Side-chain chemistry of a minibinder against a PH domain-containing protein

The target, a PH domain-containing protein from leotiomyceta, presents a largely helical site where nonpolar side chains lie among acidic and basic ones. The chemical problem is to cover the oily surface without stripping water from charged groups that then find no partner. The binder is a helical minibinder of 92 residues. All structures and affinities here are predictions, with no experimental measurement behind them.

Target sequence: MSIKDHNLTLLNSREDWTNWINSIEDLAVRNDVWSYCDPEGIENLVFTATKPSDSASKDTIQKYHSLQAIYDSERKKYDKVSDRIDLTVCQEFKQHYLGIHDVRGKLIALADSIQPTAKDQKQNVRSEFESLRRALSTPVSINGSAAGLLSLTTLNVTR

Starting binder sequence: SSEEEEIIKELAKKLKKGLKKFKKNLDEFEEELDEEEDPDSEEVIDNKENVKILKKLVEMFKEFFEKHGALVLIDLIVLLKRLKKLLKIIKQ

Structure prediction before any mutation:
């Protein structure tokens, strides 16, 4: 059986957060628009040039159109990130960013609602330490936890 | 069969390599923490303790593999993935 590597990273539950936010950041970095999307950043994607009069020089009009083309190119890349968020966030979680149209705002709203607090993450880390320590102390417990694992051959294929 | 034995040997080799690389990454993170300008920050103190615990888990991992060998190979592959994910979370 052949599995295609096309799957989008979905945000369907709180546990998906870290993998999902990393996938959004990776897309935005690859498209060179993360500076507009970063929850901790301040840069905004705006078009600030003033449309020249019809009687302006050819050079002035051409400069305006060049600035417009640059903005349109960046806007398309930014919209790709925005569309990916809307495509991958489940309907329940979309409620967190109702009326928010910018990528940064959406990411902040989702983080505030879904991302574990620093206290929760510290507790999750401590809980995982204890679980790992327990698993390494008792083969029966590890075998029970791994009971649904596929054969060694299958593990190689699914990596 | 001899095919299964070869696969087990290759996975055991990859597991040992992966654990060695994990320990190297852990040592590098410890060096980064030692170089922090504010060694008294709560984050730095917590992360030094996290590194200490992870080092102990690596030693327990080695002892467990030494004791049980191939019987726990699948379990240890899963546990190494969990260790790697945990270090990534801690470094965020």
């Amino acid at each position: 059986m052949s599995i295609k590597d096309h799957n989008l990273t979905l945000l369907n539950s709180r546990e998906d957060w870290t993998n999902w936010i990393n996938s959004i950041e990776d897309l935005a970095v690859r498209n060179d628009v993360w500076s507009y999307c970063d929850p901790e950043g301040i840069e905004n994607l705006v078009f600030t040039a003033t449309k020249p009069s019809d009687s302006a020089s050819k050079d002035t009009i051409q400069k305006y159109h060049s600035l417009q083309a640059i903005y349109d190119s960046e806007r398309k890349k930014y919209d790709k990130v925005s569309d990916r968020i809307d495509l991958t966030v489940c309907q329940e979680f979309k409620q967190h960013y109702l009326g928010i149209h910018d990528v940064r705002g959406k990411l902040i709203a989702l983080a505030d609602s879904i991302q574990p607090t620093a206290k929760d993450q510290k507790q999750n880390v401590r809980s995982e330490f204890e679980s790992l320590r327990r698993a390494l102390s008792t083969p029966v417990s590890i075998n029970g936890s791994a009971a649904g694992l596929l054969s060694l051959t299958t593990l190689n294929v699914t990596r | 069969s001899s095919e299964e034995e070869e696969i087990i040997k290759e996975l055991a080799k990859k597991l040992k390599k992966g654990l060695k690389k994990f320990k190297k990454n852990l040592d590098e993170f410890e060096e980064e923490l030692d170089e922090e300008e504010d060694p008294d920050s709560e984050e730095v103190i917590d992360n030094k303790e996290n590194v200490k615990i992870l080092k102990k888990l690596v030693e327990m991992f080695k002892e467990f593999f030494e004791k049980h060998g191939a019987l726990v190979l699948i379990d240890l592959i899963v546990l190494l993935k969990r260790l790697k994910k945990l270090l990534k979370i801690i470094k965020q």

Each variant is compared with the parent, meaning the best design so far, which at first is the starting binder.

1. R82F, in binder helix 3, gives a far lower predicted affinity. The parent's Arg82 forms a salt bridge with target Glu128, donates a hydrogen bond to Ser131 and rests against Leu132. With phenylalanine, no reliable bound arrangement emerges. The ring is bulky but offers neither charge nor hydrogen bonding, which may explain the loss. Arg82 stays.

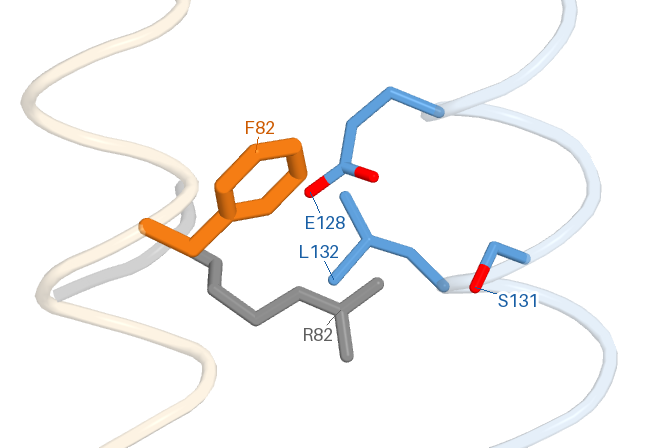
R82F is overlaid on the parent's pose, with the old side chain in gray, the new one in orange and target Glu128, Ser131 and Leu132 in blue. Here and below, any dashes link polar atoms that lie close in one sampled model; the text goes by what most predictions agree on, which may be fewer bonds.

2. With F61I, in helix 2, predicted affinity is about the same. Both side chains lie against target Leu136, suggesting that this nonpolar contact needs no aromatic ring. Other contacts shift, with binder Asp46 trading a salt bridge to target Lys122 for a backbone hydrogen bond with Arg126. The substitution is not carried forward.

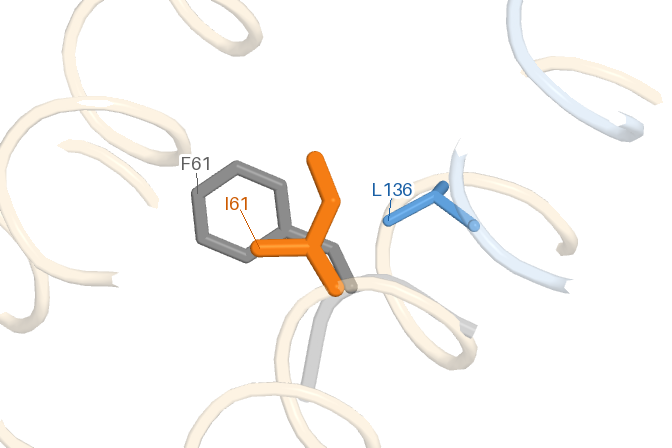
F61I is shown beside target Leu136, with the parent superimposed on the variant's pose.

3. N50W, also in helix 2, lowers predicted affinity sharply. Binder Asn50 sits against target Phe129, whereas the variant cannot be placed on the target with confidence. Several binder side chains already surround that ring, so a bulky indole probably lacks room. The parent stands.

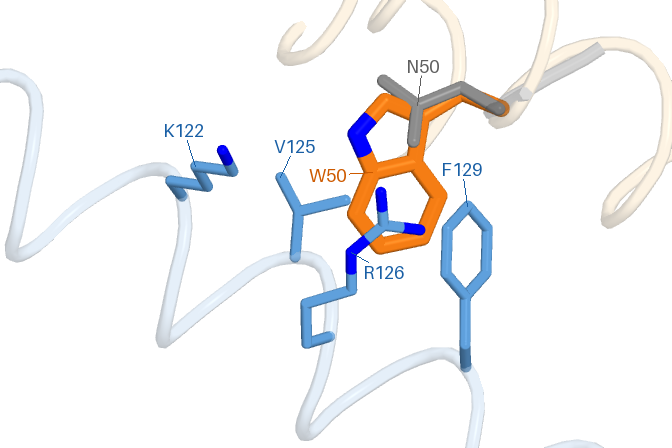
N50W is overlaid on the parent's pose near target Lys122, Val125, Arg126 and Phe129.

4. The pair L11Q and D75T leaves predicted affinity essentially unchanged. In helix 1, binder Leu11 only grazes target Leu152, and glutamine similarly brushes Asn156. Position 75, in helix 3, has no persistent target contact with either side chain. Little seems to be at stake at either position in this parent, which is retained.

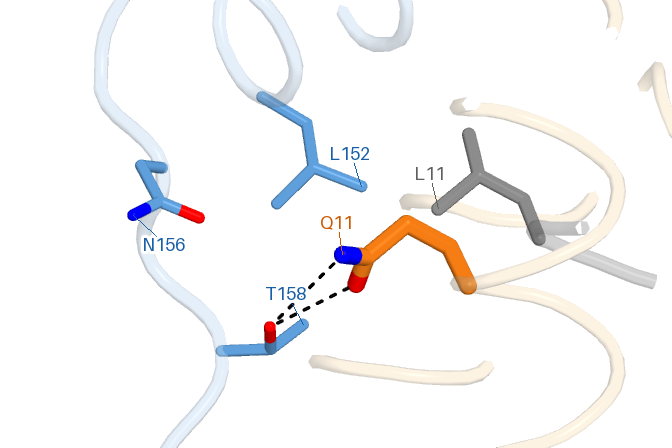
L11Q is shown with target Leu152, Asn156 and Thr158.

5. V78F, in helix 3, makes no appreciable difference to predicted affinity. Neither valine nor phenylalanine holds a lasting contact with the target here, so the added nonpolar surface apparently goes unused. Binder Val78 remains.

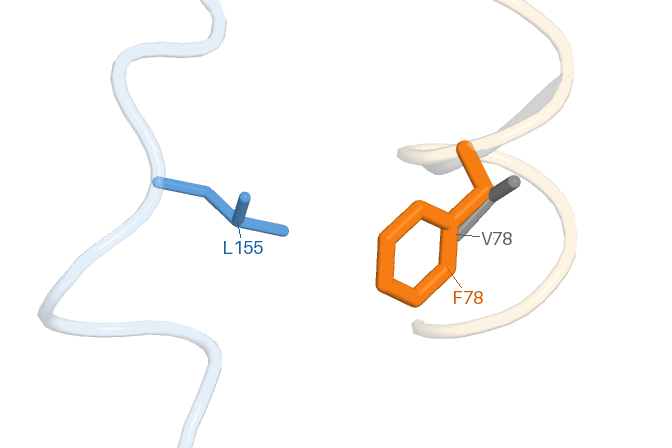
V78F appears near target Leu155, with the parent superimposed on the variant's pose.

6. When I53L and H68V are combined in helix 2, predicted affinity is far lower. In the parent, Ile53 leans on target Phe129, while binder His68 has no regular target partner. The variant has no dependable pose. Moving the branch point at position 53 could spoil the fit against the ring, but the effects of the two substitutions cannot be separated. Both are dropped.

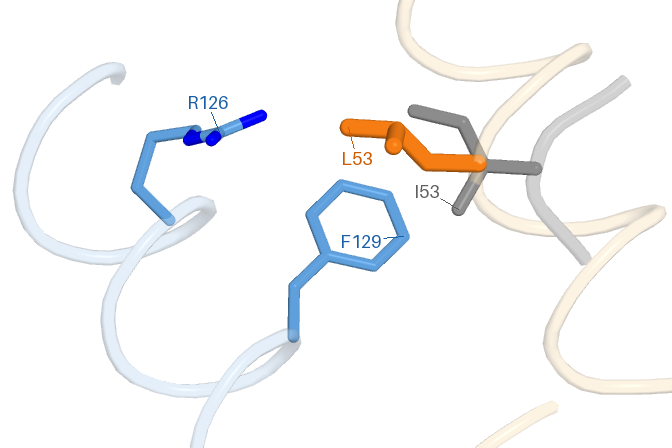
I53L is shown with target Arg126 and Phe129.

7. R82N brings a large drop in predicted affinity. The arginine's contacts with target Glu128, Ser131 and Leu132 give way to an uncertain placement of the whole binder. Since a short polar amide fails as the aromatic ring does, the position seems to need arginine's reach, its charge, or both. The parent is kept.

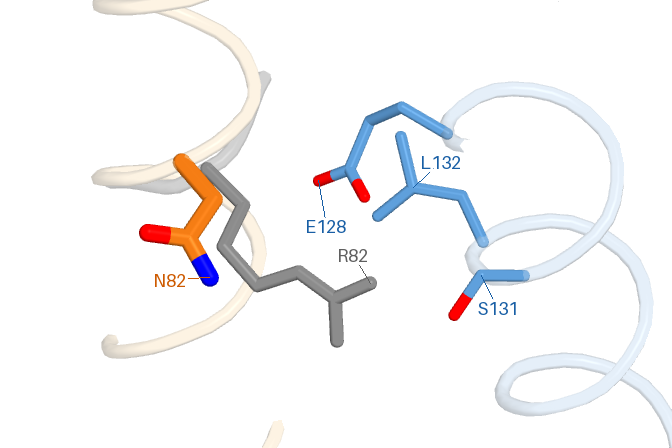
R82N is overlaid on the parent's pose beside target Glu128, Ser131 and Leu132.

8. For L54M, in helix 2, predicted affinity is higher. Like leucine, methionine contacts target Phe129, and its flexible, unbranched chain may fit the ring more comfortably. Binder Asp46 moves its salt bridge from target Lys122 to Arg126, which binder Glu49 now also touches. Binder Arg82 loses its bonds to target Glu128 and Ser131, so its value apparently does not depend on those particular partners. This variant becomes the parent.

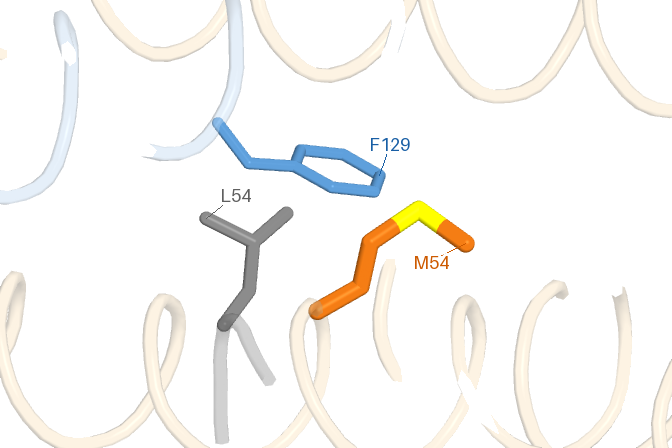
L54M is shown against target Phe129.

9. E4G, in helix 1, results in lower predicted affinity. Neither residue engages the target steadily, yet binder Lys81 loses its contact with target Trp34, and binder Lys88 its salt bridge with target Glu40. Glycine tends to destabilize helices, so an indirect effect through the fold is plausible. Binder Glu4 is retained.

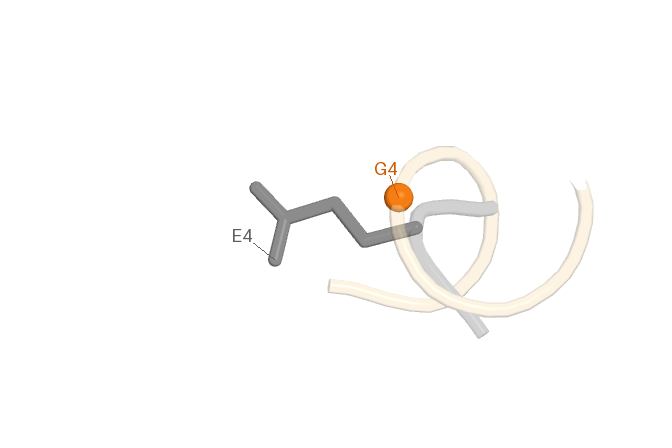
E4G is shown with the parent superimposed on the variant's pose and no target residue near enough to draw.

10. L11K raises predicted affinity. In this parent, Leu11 touches target Val157, whereas lysine forms a salt bridge with target Asp32. That pairing may help, and it is unavailable to the uncharged glutamine tried earlier, though this comparison cannot separate gaining a charge from losing the leucine in its present setting. Lys11 joins Met54 in the parent.

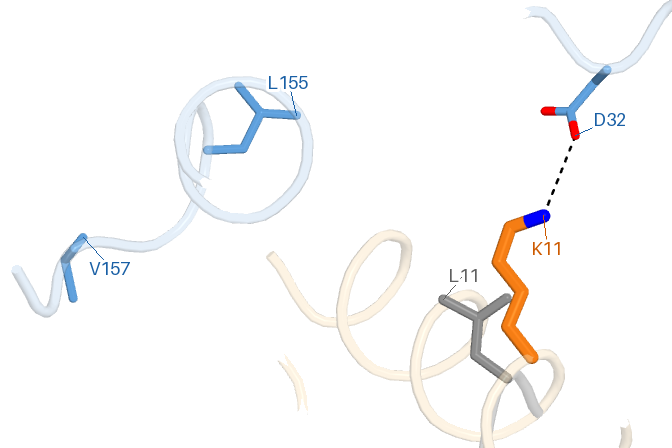
L11K is shown with target Asp32, Leu155 and Val157.

11. Together, F61I and K81H give a far higher predicted affinity. Binder Ile61 keeps the contact with target Leu136. In helix 3, His81 lies against target Val29 and Trp34, as lysine does, and adds a hydrogen bond to Glu25. Further contacts appear along that helix, including binder Asp75 with target Leu149 and binder Ile89 with target Val125. Histidine's flat, polar ring plausibly suits this mixed patch. F61I alone is neutral in an earlier parent, which points toward His81, but K81H is not tested alone and the two may cooperate. Both are carried forward.

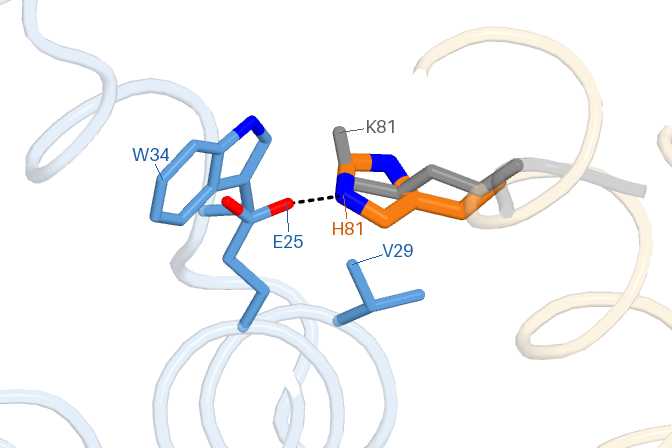
K81H is shown with target Glu25, Val29 and Trp34.

12. With V72M and R82N, both in helix 3, predicted affinity is far lower. The parent's Val72 touches target Leu149. Binder Arg82 now forms a salt bridge with target Asp26, hydrogen-bonds to Asn156 and lies along Asn22 and Leu132. The variant yields no trustworthy complex. R82N is the likely cause, given its earlier effect alone, while the effect of Met72 is unknown. Neither is kept.

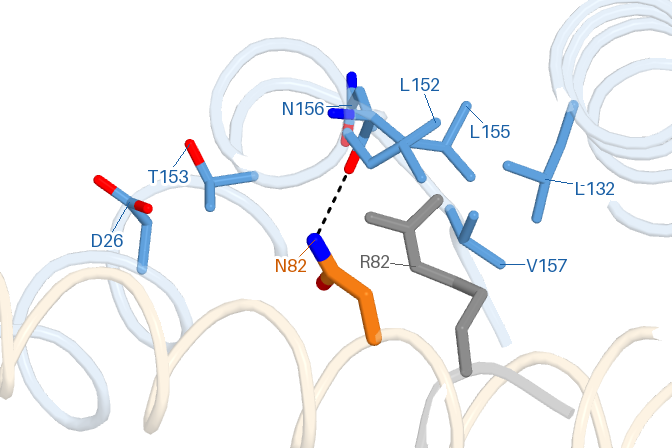
R82N is shown among target residues including Asp26, Leu132 and Asn156.

13. K11N leaves predicted affinity about level. The salt bridge to target Asp32 disappears, and asparagine finds no stable replacement. The bridge therefore looks dispensable in this parent, and the contacts do not fully explain the earlier gain from L11K. The parent keeps Lys11.

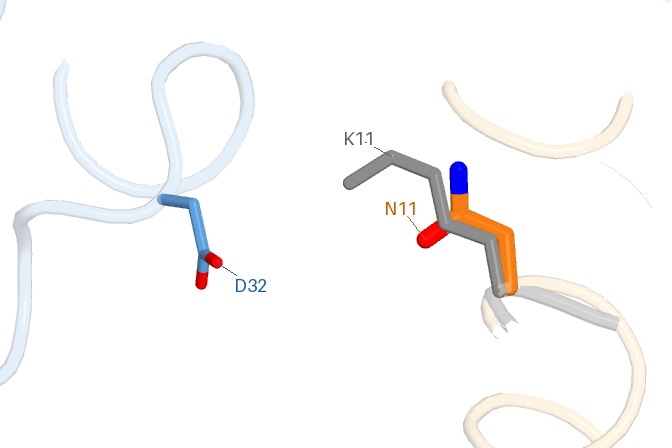
K11N is shown beside target Asp32.

14. After D75E and V78I, in helix 3, predicted affinity is much as before. Binder Glu75 preserves aspartate's salt bridge with target Arg30 and its contact with Leu149, adding a hydrogen bond to Thr153. Binder Ile78, like valine in this parent, meets target Asp26, Val29 and Arg30, and it also reaches Thr153. Both substitutions conserve the existing chemistry, and the extra contacts bring no evident benefit. The parent is unchanged.

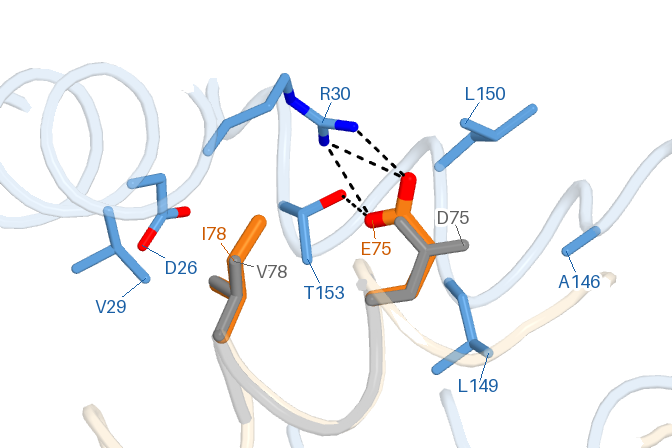
D75E and V78I are shown with target residues including Asp26, Val29, Arg30, Leu149 and Thr153.

15. F64K, in helix 2, has little effect on predicted affinity. Binder Phe64 covers target Leu136, Val140 and Leu149. Lysine still touches Leu136 and hydrogen-bonds to the target backbone at Leu136 and Thr138, while binder Val72 picks up target Val140. These contacts may offset the loss of the ring. The substitution is not adopted.

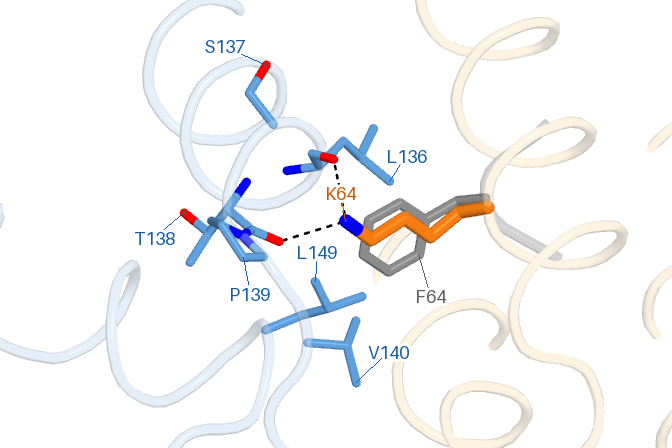
F64K is shown with target residues including Leu136, Thr138, Val140 and Leu149.

The best design overall is variant 11, which carries L11K, L54M, F61I and K81H. Its predicted affinity is far higher than that of the starting binder, and its interface is modelled with confidence.

Final binder sequence: SSEEEEIIKEKAKKLKKGLKKFKKNLDEFEEELDEEEDPDSEEVIDNKENVKIMKKLVEMIKEFFEKHGALVLIDLIVLLHRLKKLLKIIKQ

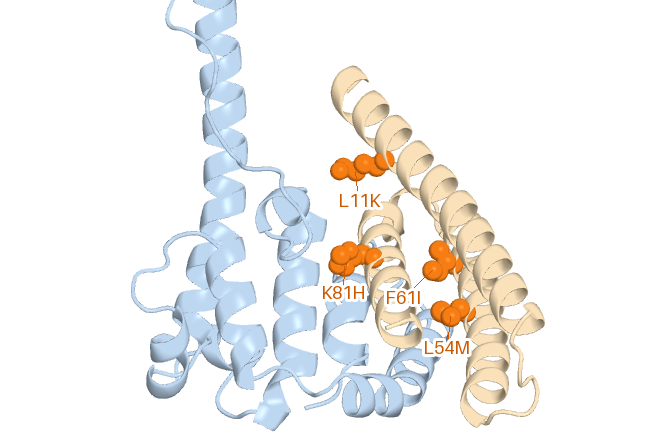
The final complex shows the target in pale blue and the binder in pale orange, with side chains that differ from the start as orange spheres.

Against this target, the predictions favor an interface carried by binder helices 2 and 3. On helix 2, Asn50, Ile53, Met54 and Leu57 gather around target Phe129, with methionine preferred to leucine at position 54 and compact asparagine to tryptophan at position 50. The patch around target Leu136 is more tolerant, accepting phenylalanine or isoleucine at binder position 61 and phenylalanine or lysine at position 64.

On helix 3, the predictions favor a long, positively charged arginine at position 82, which in the final model touches target Leu132 while pairing with Asp26. They also favor histidine at binder position 81, facing target Glu25, Val29 and Trp34, at least in combination with binder Ile61. Either acidic side chain serves at binder position 75, opposite target Arg30, and valine or isoleucine serves at position 78. At binder position 11, lysine is preferred to leucine, though asparagine does about as well in the final design.

The changes to avoid, by these predictions, are an aromatic or short neutral replacement for binder Arg82, a bulky ring at position 50, glycine at position 4 of helix 1, and the combination of I53L with H68V.